Edits to a minibinder against an IS110 family transposase

The starting design was a 75-residue helical minibinder, modelled with its first and third helices lying against an IS110 family transposase from Gammaproteobacteria. The target sequence may represent only one domain of that protein. All structures and binding outcomes described here came from computational prediction, and none was measured.

Target: MSINVGIDVSKGSLDVCLLNNQTKSGQRYRKFKNDKGAHSDLSSWLLKTAKCKAEDILITMEATGIYHEPIAFYLHMAGFLVFISNPGKAKKFSQSLGLVHKTDKSDSYMLALYGDAQGSRAHLWTPDSLNVRNIKSLSRRLNALEKDRLRESNRLEASEISDAHE

Starting design: MSERERRLVDIVVEAMFRMSEIAEAYLERGEEGPTPEEFRAALREYDLDPEIVEAIVKIYMAELRRLREELRRRQ

The predicted pose of the binder on its target:
Amino acid sequence: MSINVGIDVSKGSLDVCLLNNQTKSGQRYRKFKNDKGAHSDLSSWLLKTAKCKAEDILITMEATGIYHEPIAFYLHMAGFLVFISNPGKAKKFSQSLGLVHKTDKSDSYMLALYGDAQGSRAHLWTPDSLNVRNIKSLSRRLNALEKDRLRESNRLEASEISDAHE
Amino acid sequence: MSERERRLVDIVVEAMFRMSEIAEAYLERGEEGPTPEEFRAALREYDLDPEIVEAIVKIYMAELRRLREELRRRQ
Repeated sequence: MSINVGIDVSKGSLDVCLLNNQTKSGQRYRKFKNDKGAHSDLSSWLLKTAKCKAEDILITMEATGIYHEPIAFYLHMAGFLVFISNPGKAKKFSQSLGLVHKTDKSDSYMLALYGDAQGSRAHLWTPDSLNVRNIKSLSRRLNALEKDRLRESNRLEASEISDAHE
Repeated sequence: MSERERRLVDIVVEAMFRMSEIAEAYLERGEEGPTPEEFRAALREYDLDPEIVEAIVKIYMAELRRLREELRRRQ
């Protein structure tokens, strides 16, 4: 059972609605800037508010051209389940339920409801699979190189101490 | 996620925001572009693996093309 979150992505902001399916009053709303510094805060807020692991949280957003790519990538790499809907689908879904008024809060709420309604049918978004594999492979290579660099520095330092002892 | 992996993810995210800024500037001025070469040049400072650079450029070229097509249809 996934906790459903909707994110309405714009140029400058991320409007986030979290559904708590366990209570009738269970939606929580928060607005973040759409910038790198806010992504960590958003991720932490989701985990704290949902009280579960990232892999139990389904994030639904619409494709917004160039503004959704950084947050979608960040959340995917942080372990969240990401579903990116074609534009307008959540609106058509909410209209079928008689939800007619649109505000910033209602947009993120509609996205959360749409993700919930899709459930296991949601085709999870991943970045280009070559990109993800390359990032993980590069990260492993960089970690190995850093460990080798540290070992080399320690060996050089130990050698200098030994030579000076004479 | 390891500390090194987190730092690499942060660099890629920062690079993507830079791409968004550049694309925004062209859209606001009503200009065509940026070219793939202009995007690549902007990413040079991030010292990313070339395959990652090309993937980011490809993503942003495709998204910008879709956005421009959408804007033209509304005219």

Binder helix 1 ran from target residues 135–146, across a largely hydrophobic patch formed by P70, F73, Y74 and M77, to target K36 and K11. Binder helix 3 lay along target I66, E69 and residues 131–138. Salt bridges joined binder R4, E14 and E24 to target E146, K36 and K11, respectively.

Trial 1. The edit Y60Q, in helix 3, was predicted to impair binding severely. Binder Y60 had rested against target I66 and E69, whereas the glutamine variant could not be placed reliably on the target. The broad aromatic ring probably supplied packing that a slimmer, polar side chain could not. The starting design was retained.

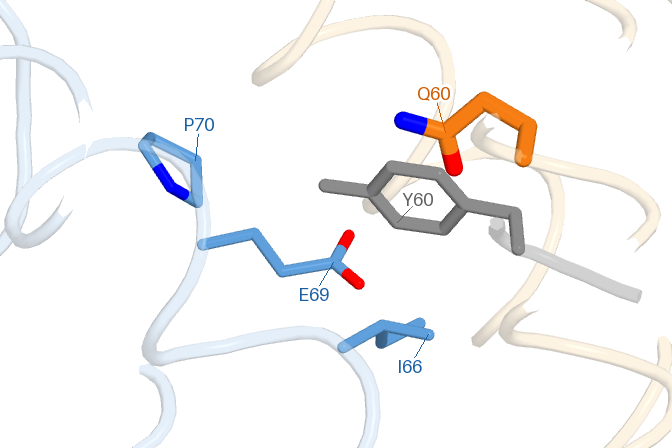
Y60Q beside target I66, E69 and P70, with the old side chain in gray, the new one in orange and target residues in blue. The close-ups each come from a single predicted structure, whose polar contacts are dashed; the description keeps to bonds found in a majority of the models.

Trial 2. F17Q, in helix 1, gave a predicted loss and was not kept. Binder F17 had covered target N34, D35, K36, H39 and P70. Glutamine hydrogen-bonded to the N34 backbone but packed only against P70, and the salt bridge from binder R4 to target E146 also disappeared. The new hydrogen bond apparently did not repay the loss of a ring that filled this site.

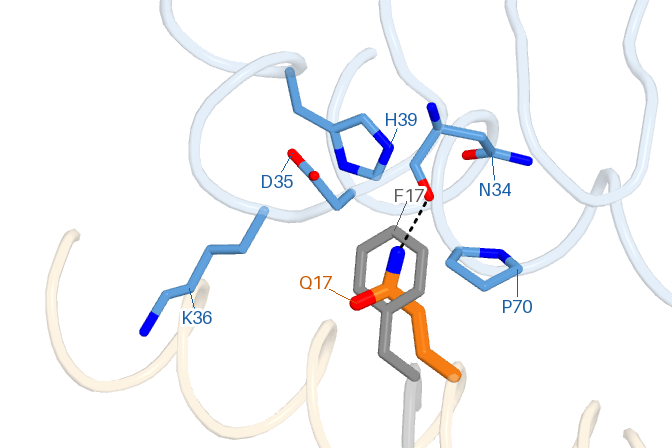
F17Q with target N34, D35, K36, H39 and P70.

Trial 3. With M16G, in helix 1, the design was expected to be a much weaker binder. Binder M16 had lain against target P70 and F73, and no dependable binding mode was found without it. Glycine removes the side chain and also favors helices poorly, so either effect could have contributed. The edit was discarded.

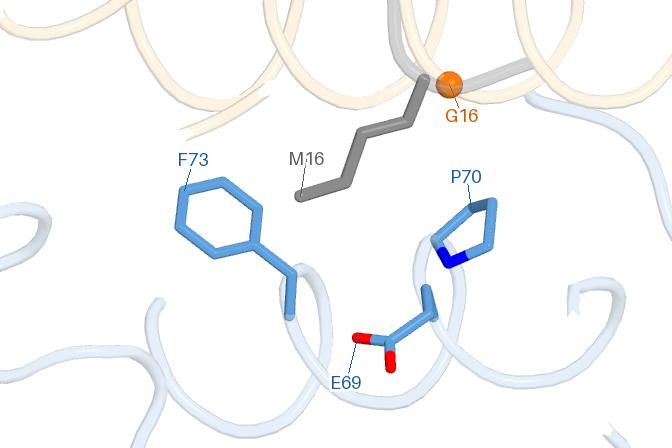
M16G, overlaid on the earlier design's pose, with target E69, P70 and F73.

Trial 4. M16L, S20A and E24R, all in helix 1, together produced a large predicted loss. Binder L16 still reached target P70 and F73. A20 touched target I66 but could not make the serine's hydrogen bond to its backbone, and R24 put a positive charge beside target K11 in place of a salt bridge. Binder L8 also lost contact with target I135. The loss could not be assigned to one edit, and none was kept.

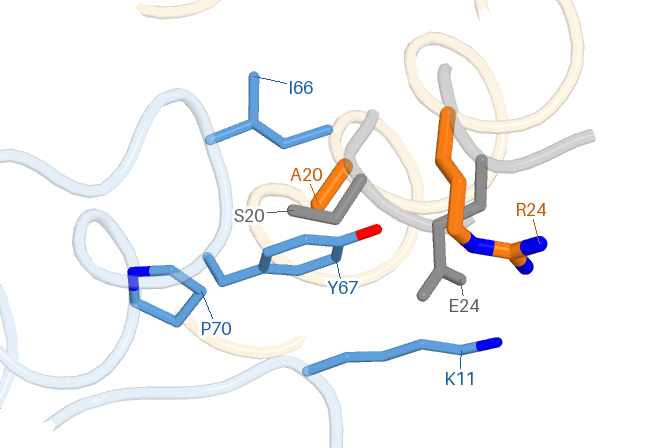
E24R and S20A with target K11, I66, Y67 and P70.

Trial 5. When D10E and E24I in helix 1 were combined with E51Y in helix 3, predicted affinity fell sharply. Binder D10 had touched target K36, E24 had paired with target K11, and E51 had hydrogen-bonded to target N134. Isoleucine cannot form a salt bridge, and tyrosine adds bulk at a polar contact, but the modelled complex was too uncertain to show what mattered. The starting design remained the best design so far.

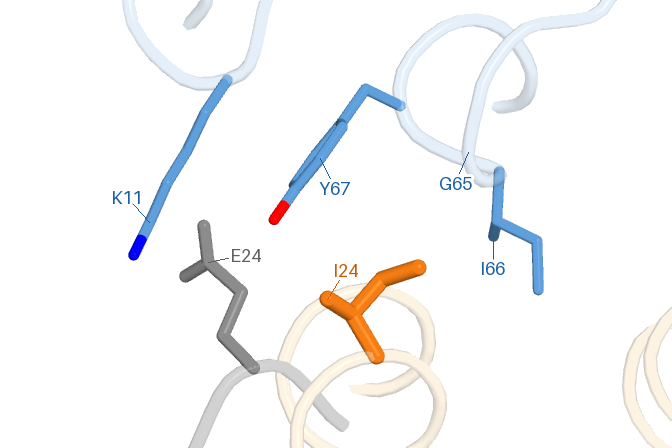
E24I with target K11, G65, I66 and Y67.

Trial 6. E14R in helix 1, with E63P and L64E in helix 3, was predicted to impair binding greatly. Binder R14 turned the salt bridge with target K36 into a meeting of positive charges. P63 removed a negative charge near target E69 and touched I66, but proline may have distorted the helix, and binder Y60 lost its contact with E69. Position 64 had no consistent target contact in either form. Charge reversal and helix distortion were both plausible causes, and the set was dropped.

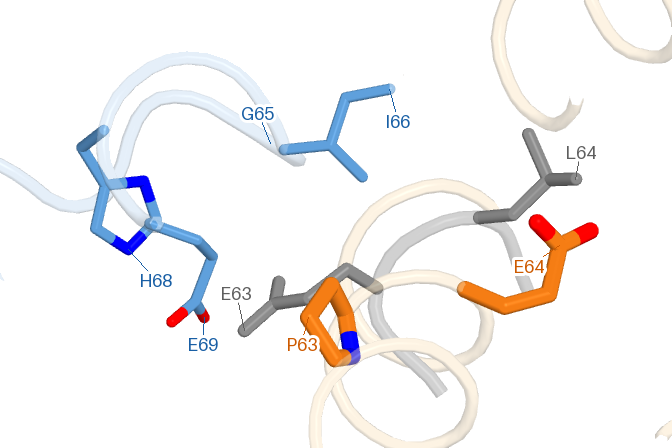
E63P and L64E with target G65, I66, H68 and E69.

Trial 7. A55G, in helix 3, was predicted to improve binding. Binder A55 had packed against target N131, while glycine only grazed S129 and L130 in the same loop. Removing the methyl group may have let the helix settle closer to that loop, although these light contacts did not establish a cause. This variant became the best design so far.

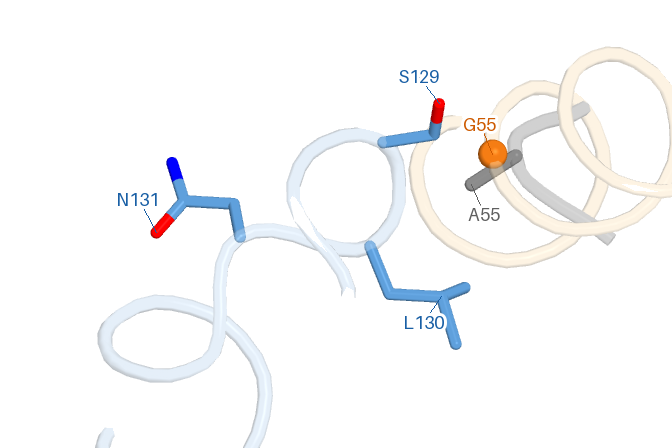
A55G with target S129, L130 and N131.

Trial 8. E5L and R7Q in helix 1, with E63D in helix 3, gave a predicted gain over the A55G design. Binder L5 kept the packing and backbone hydrogen bond that E5 had made with target S139, and also reached I135 and K136. Position 7 remained without a lasting target contact, and D63 still placed a negative charge near target E69. Elsewhere, binder M1 met target A78, while binder A23 left target I66. The leucine's wider hydrophobic packing was a plausible source of the gain, but it was not tested alone. All three edits were carried forward with A55G.

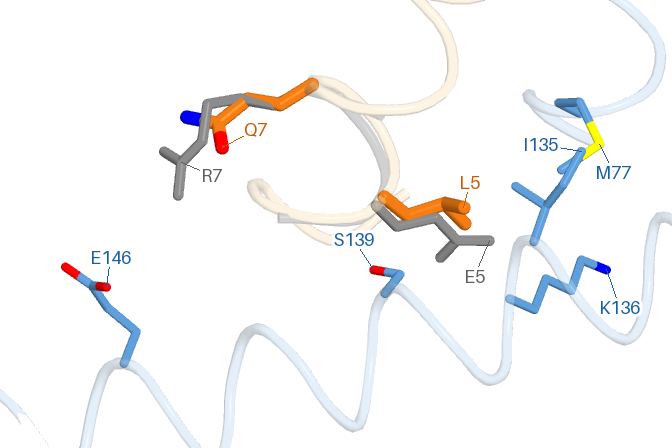
E5L and R7Q with target M77, I135, K136, S139 and E146.

Trial 9. Predicted affinity fell with M16H relative to the best design so far. Binder M16 had spanned target E69, P70 and F73, but histidine touched only P70. Binder L5 and K58 also lost contacts. A rigid, polar ring seemed less able than the flexible methionine to follow this largely hydrophobic surface, and methionine was retained.

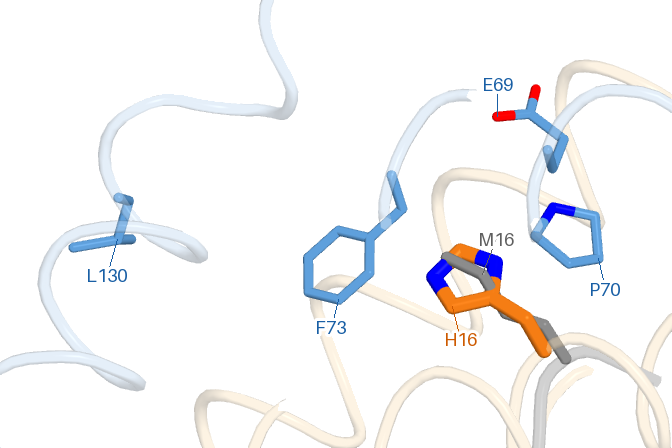
M16H with target E69, P70, F73 and L130.

Trial 10. V13R and E24L in helix 1, with I52V in helix 3, gave a design expected to be a far weaker binder. Binder R13 kept the valine's contacts with target F73 and Y74 and added hydrogen bonds to H39 and the K36 backbone. However, L24 gave up the salt bridge to target K11 and the hydrogen bond to Y67, V52 shifted from target I135 to L138, and binder M1 and L5 lost contacts. The new hydrogen bonds apparently did not offset these changes or the cost of a charge on the aromatic patch. The edits were not separated, and none was adopted.

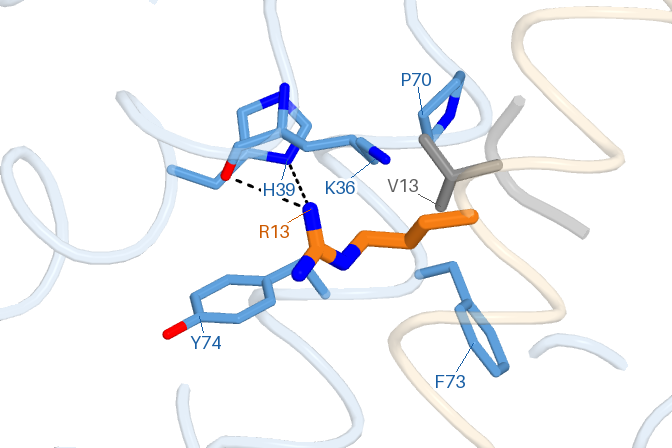
V13R with target K36, H39, P70, F73 and Y74.

Trial 11. E21D, in helix 1, left predicted binding essentially unchanged. Neither side chain engaged the target consistently, so shortening it while preserving its charge presumably had little to disturb. The best design so far kept E21.

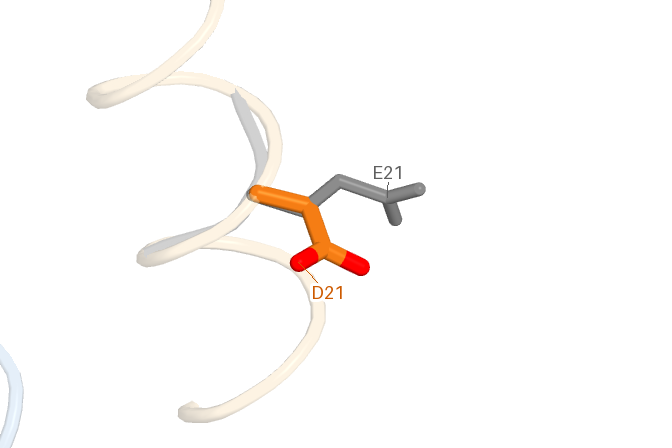
E21D, with no target residue near enough to be drawn.

Trial 12. V13P and E28D in helix 1, with I56T in helix 3, led to a large predicted loss. Binder V13 had sat on target F73 and Y74, E28 had made no persistent contact, and I56 had only brushed target L130. The variant had no well-defined position on the target. Proline in the middle of helix 1 was a likely cause, although threonine could also have weakened the binder's own packing. The set was discarded.

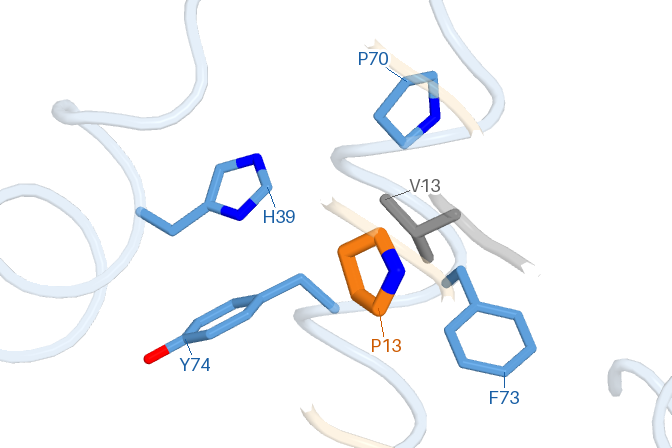
V13P with target H39, P70, F73 and Y74.

Trial 13. L5A, F17Y and E24R, all in helix 1, together made little difference to predicted affinity. Binder Y17 preserved the phenylalanine's packing and added hydrogen bonds to target N34, H39 and the D35 backbone. A5 lost most of the leucine's contacts, and R24 again faced target K11 with a like charge. A gain at position 17 may have balanced losses at the other two, or each effect may have been small. E24R was therefore compatible with little overall change, a further reason not to blame it alone for trial 4. These edits were not carried forward.

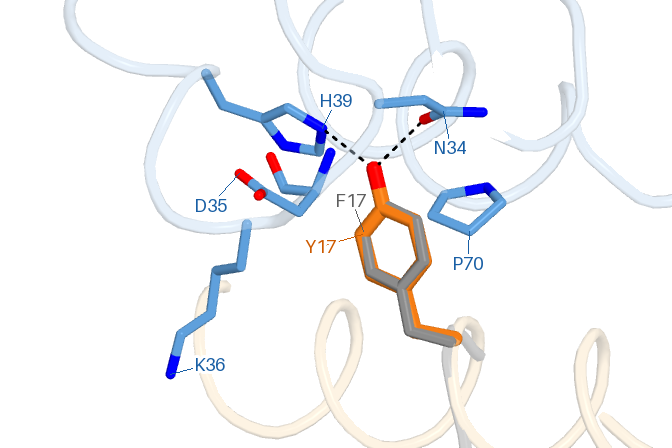
F17Y with target N34, D35, K36, H39 and P70.

Trial 14. F17L in helix 1, with I52L and Y60L in helix 3, was predicted to impair binding severely. Binder L17 reached only target D35 and P70, and L60 no longer held against target I66 or E69. L52 kept the contact with target I135. Although the edits were not isolated, the result agreed with trials 1 and 2 and suggested that hydrophobicity alone could not replace the two aromatic rings. None was retained.

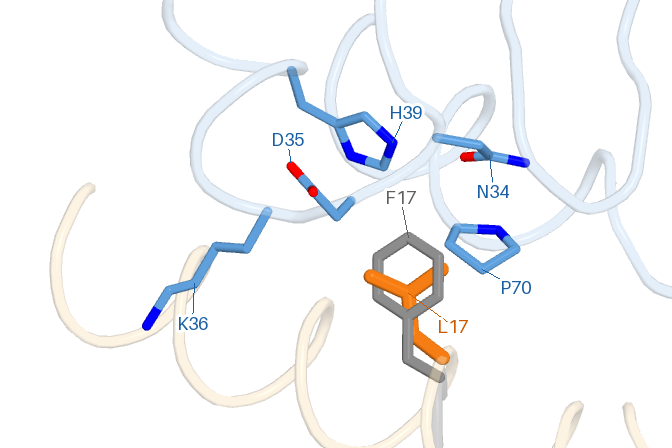
F17L with target N34, D35, K36, H39 and P70.

Trial 15. With K58E, in helix 3, predicted affinity stayed about level. Both side chains lay against target S129, and binder D49 and I52 picked up contacts with target L138. Because serine is uncharged, this contact probably depended little on the sign of the binder's charge. K58 was kept.

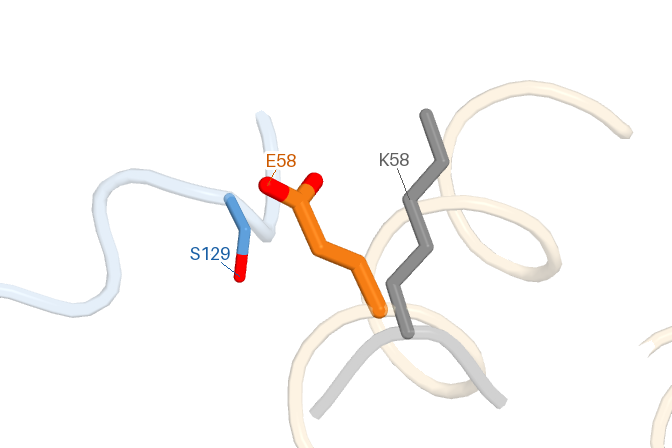
K58E with target S129.

Trial 16. E51L, in helix 3, brought no clear predicted gain or loss. Binder E51 had hydrogen-bonded to target N134, whereas leucine made only glancing contact with N131 and N134. That hydrogen bond apparently contributed little, and the edit was not adopted.

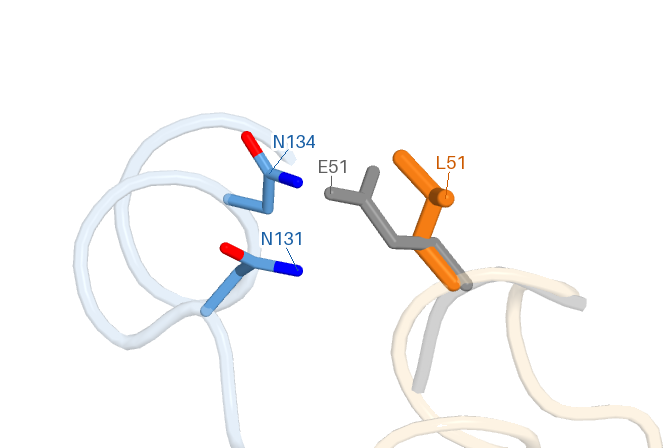
E51L with target N131 and N134.

The best design overall came from trial 8 and carried E5L, R7Q, A55G and E63D. It was expected to be a much stronger binder than the starting design, and its interface was modelled with confidence. In this complex, the backbone of binder G55 hydrogen-bonded to target S129, consistent with a close approach to that loop.

Final design: MSERLRQLVDIVVEAMFRMSEIAEAYLERGEEGPTPEEFRAALREYDLDPEIVEGIVKIYMADLRRLREELRRRQ

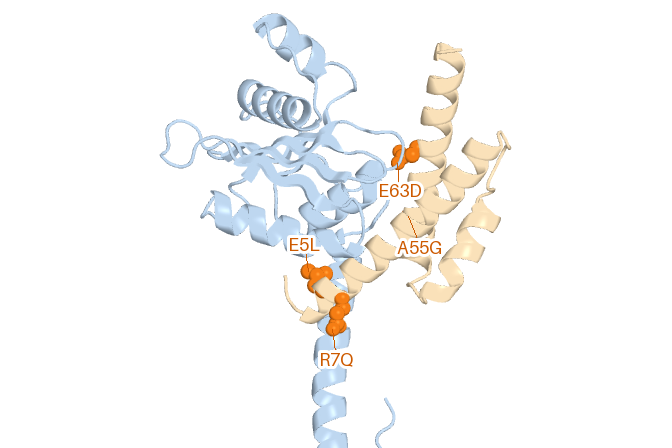
The whole final complex, with the target in pale blue, the binder in pale orange and the side chains that differ from the start as orange spheres.

For this target, the predictions favored an aromatic ring at binder position 17, between target residues 34–39 and P70, and tyrosine at position 60, against target I66 and E69. They favored methionine at position 16, over target P70 and F73, and glycine at position 55, beside the target's 129–131 loop. Support was less direct for leucine at position 5 against target I135 and K136, valine at position 13 on target F73 and Y74, and acidic residues at positions 14 and 24 facing target K36 and K11, because these were changed only in combinations. Binder positions 21, 51 and 58 tolerated the substitutions tried. The predictions argued against smaller or more polar replacements at position 16, loss of the rings at 17 and 60 and, less certainly, proline within either contacting helix.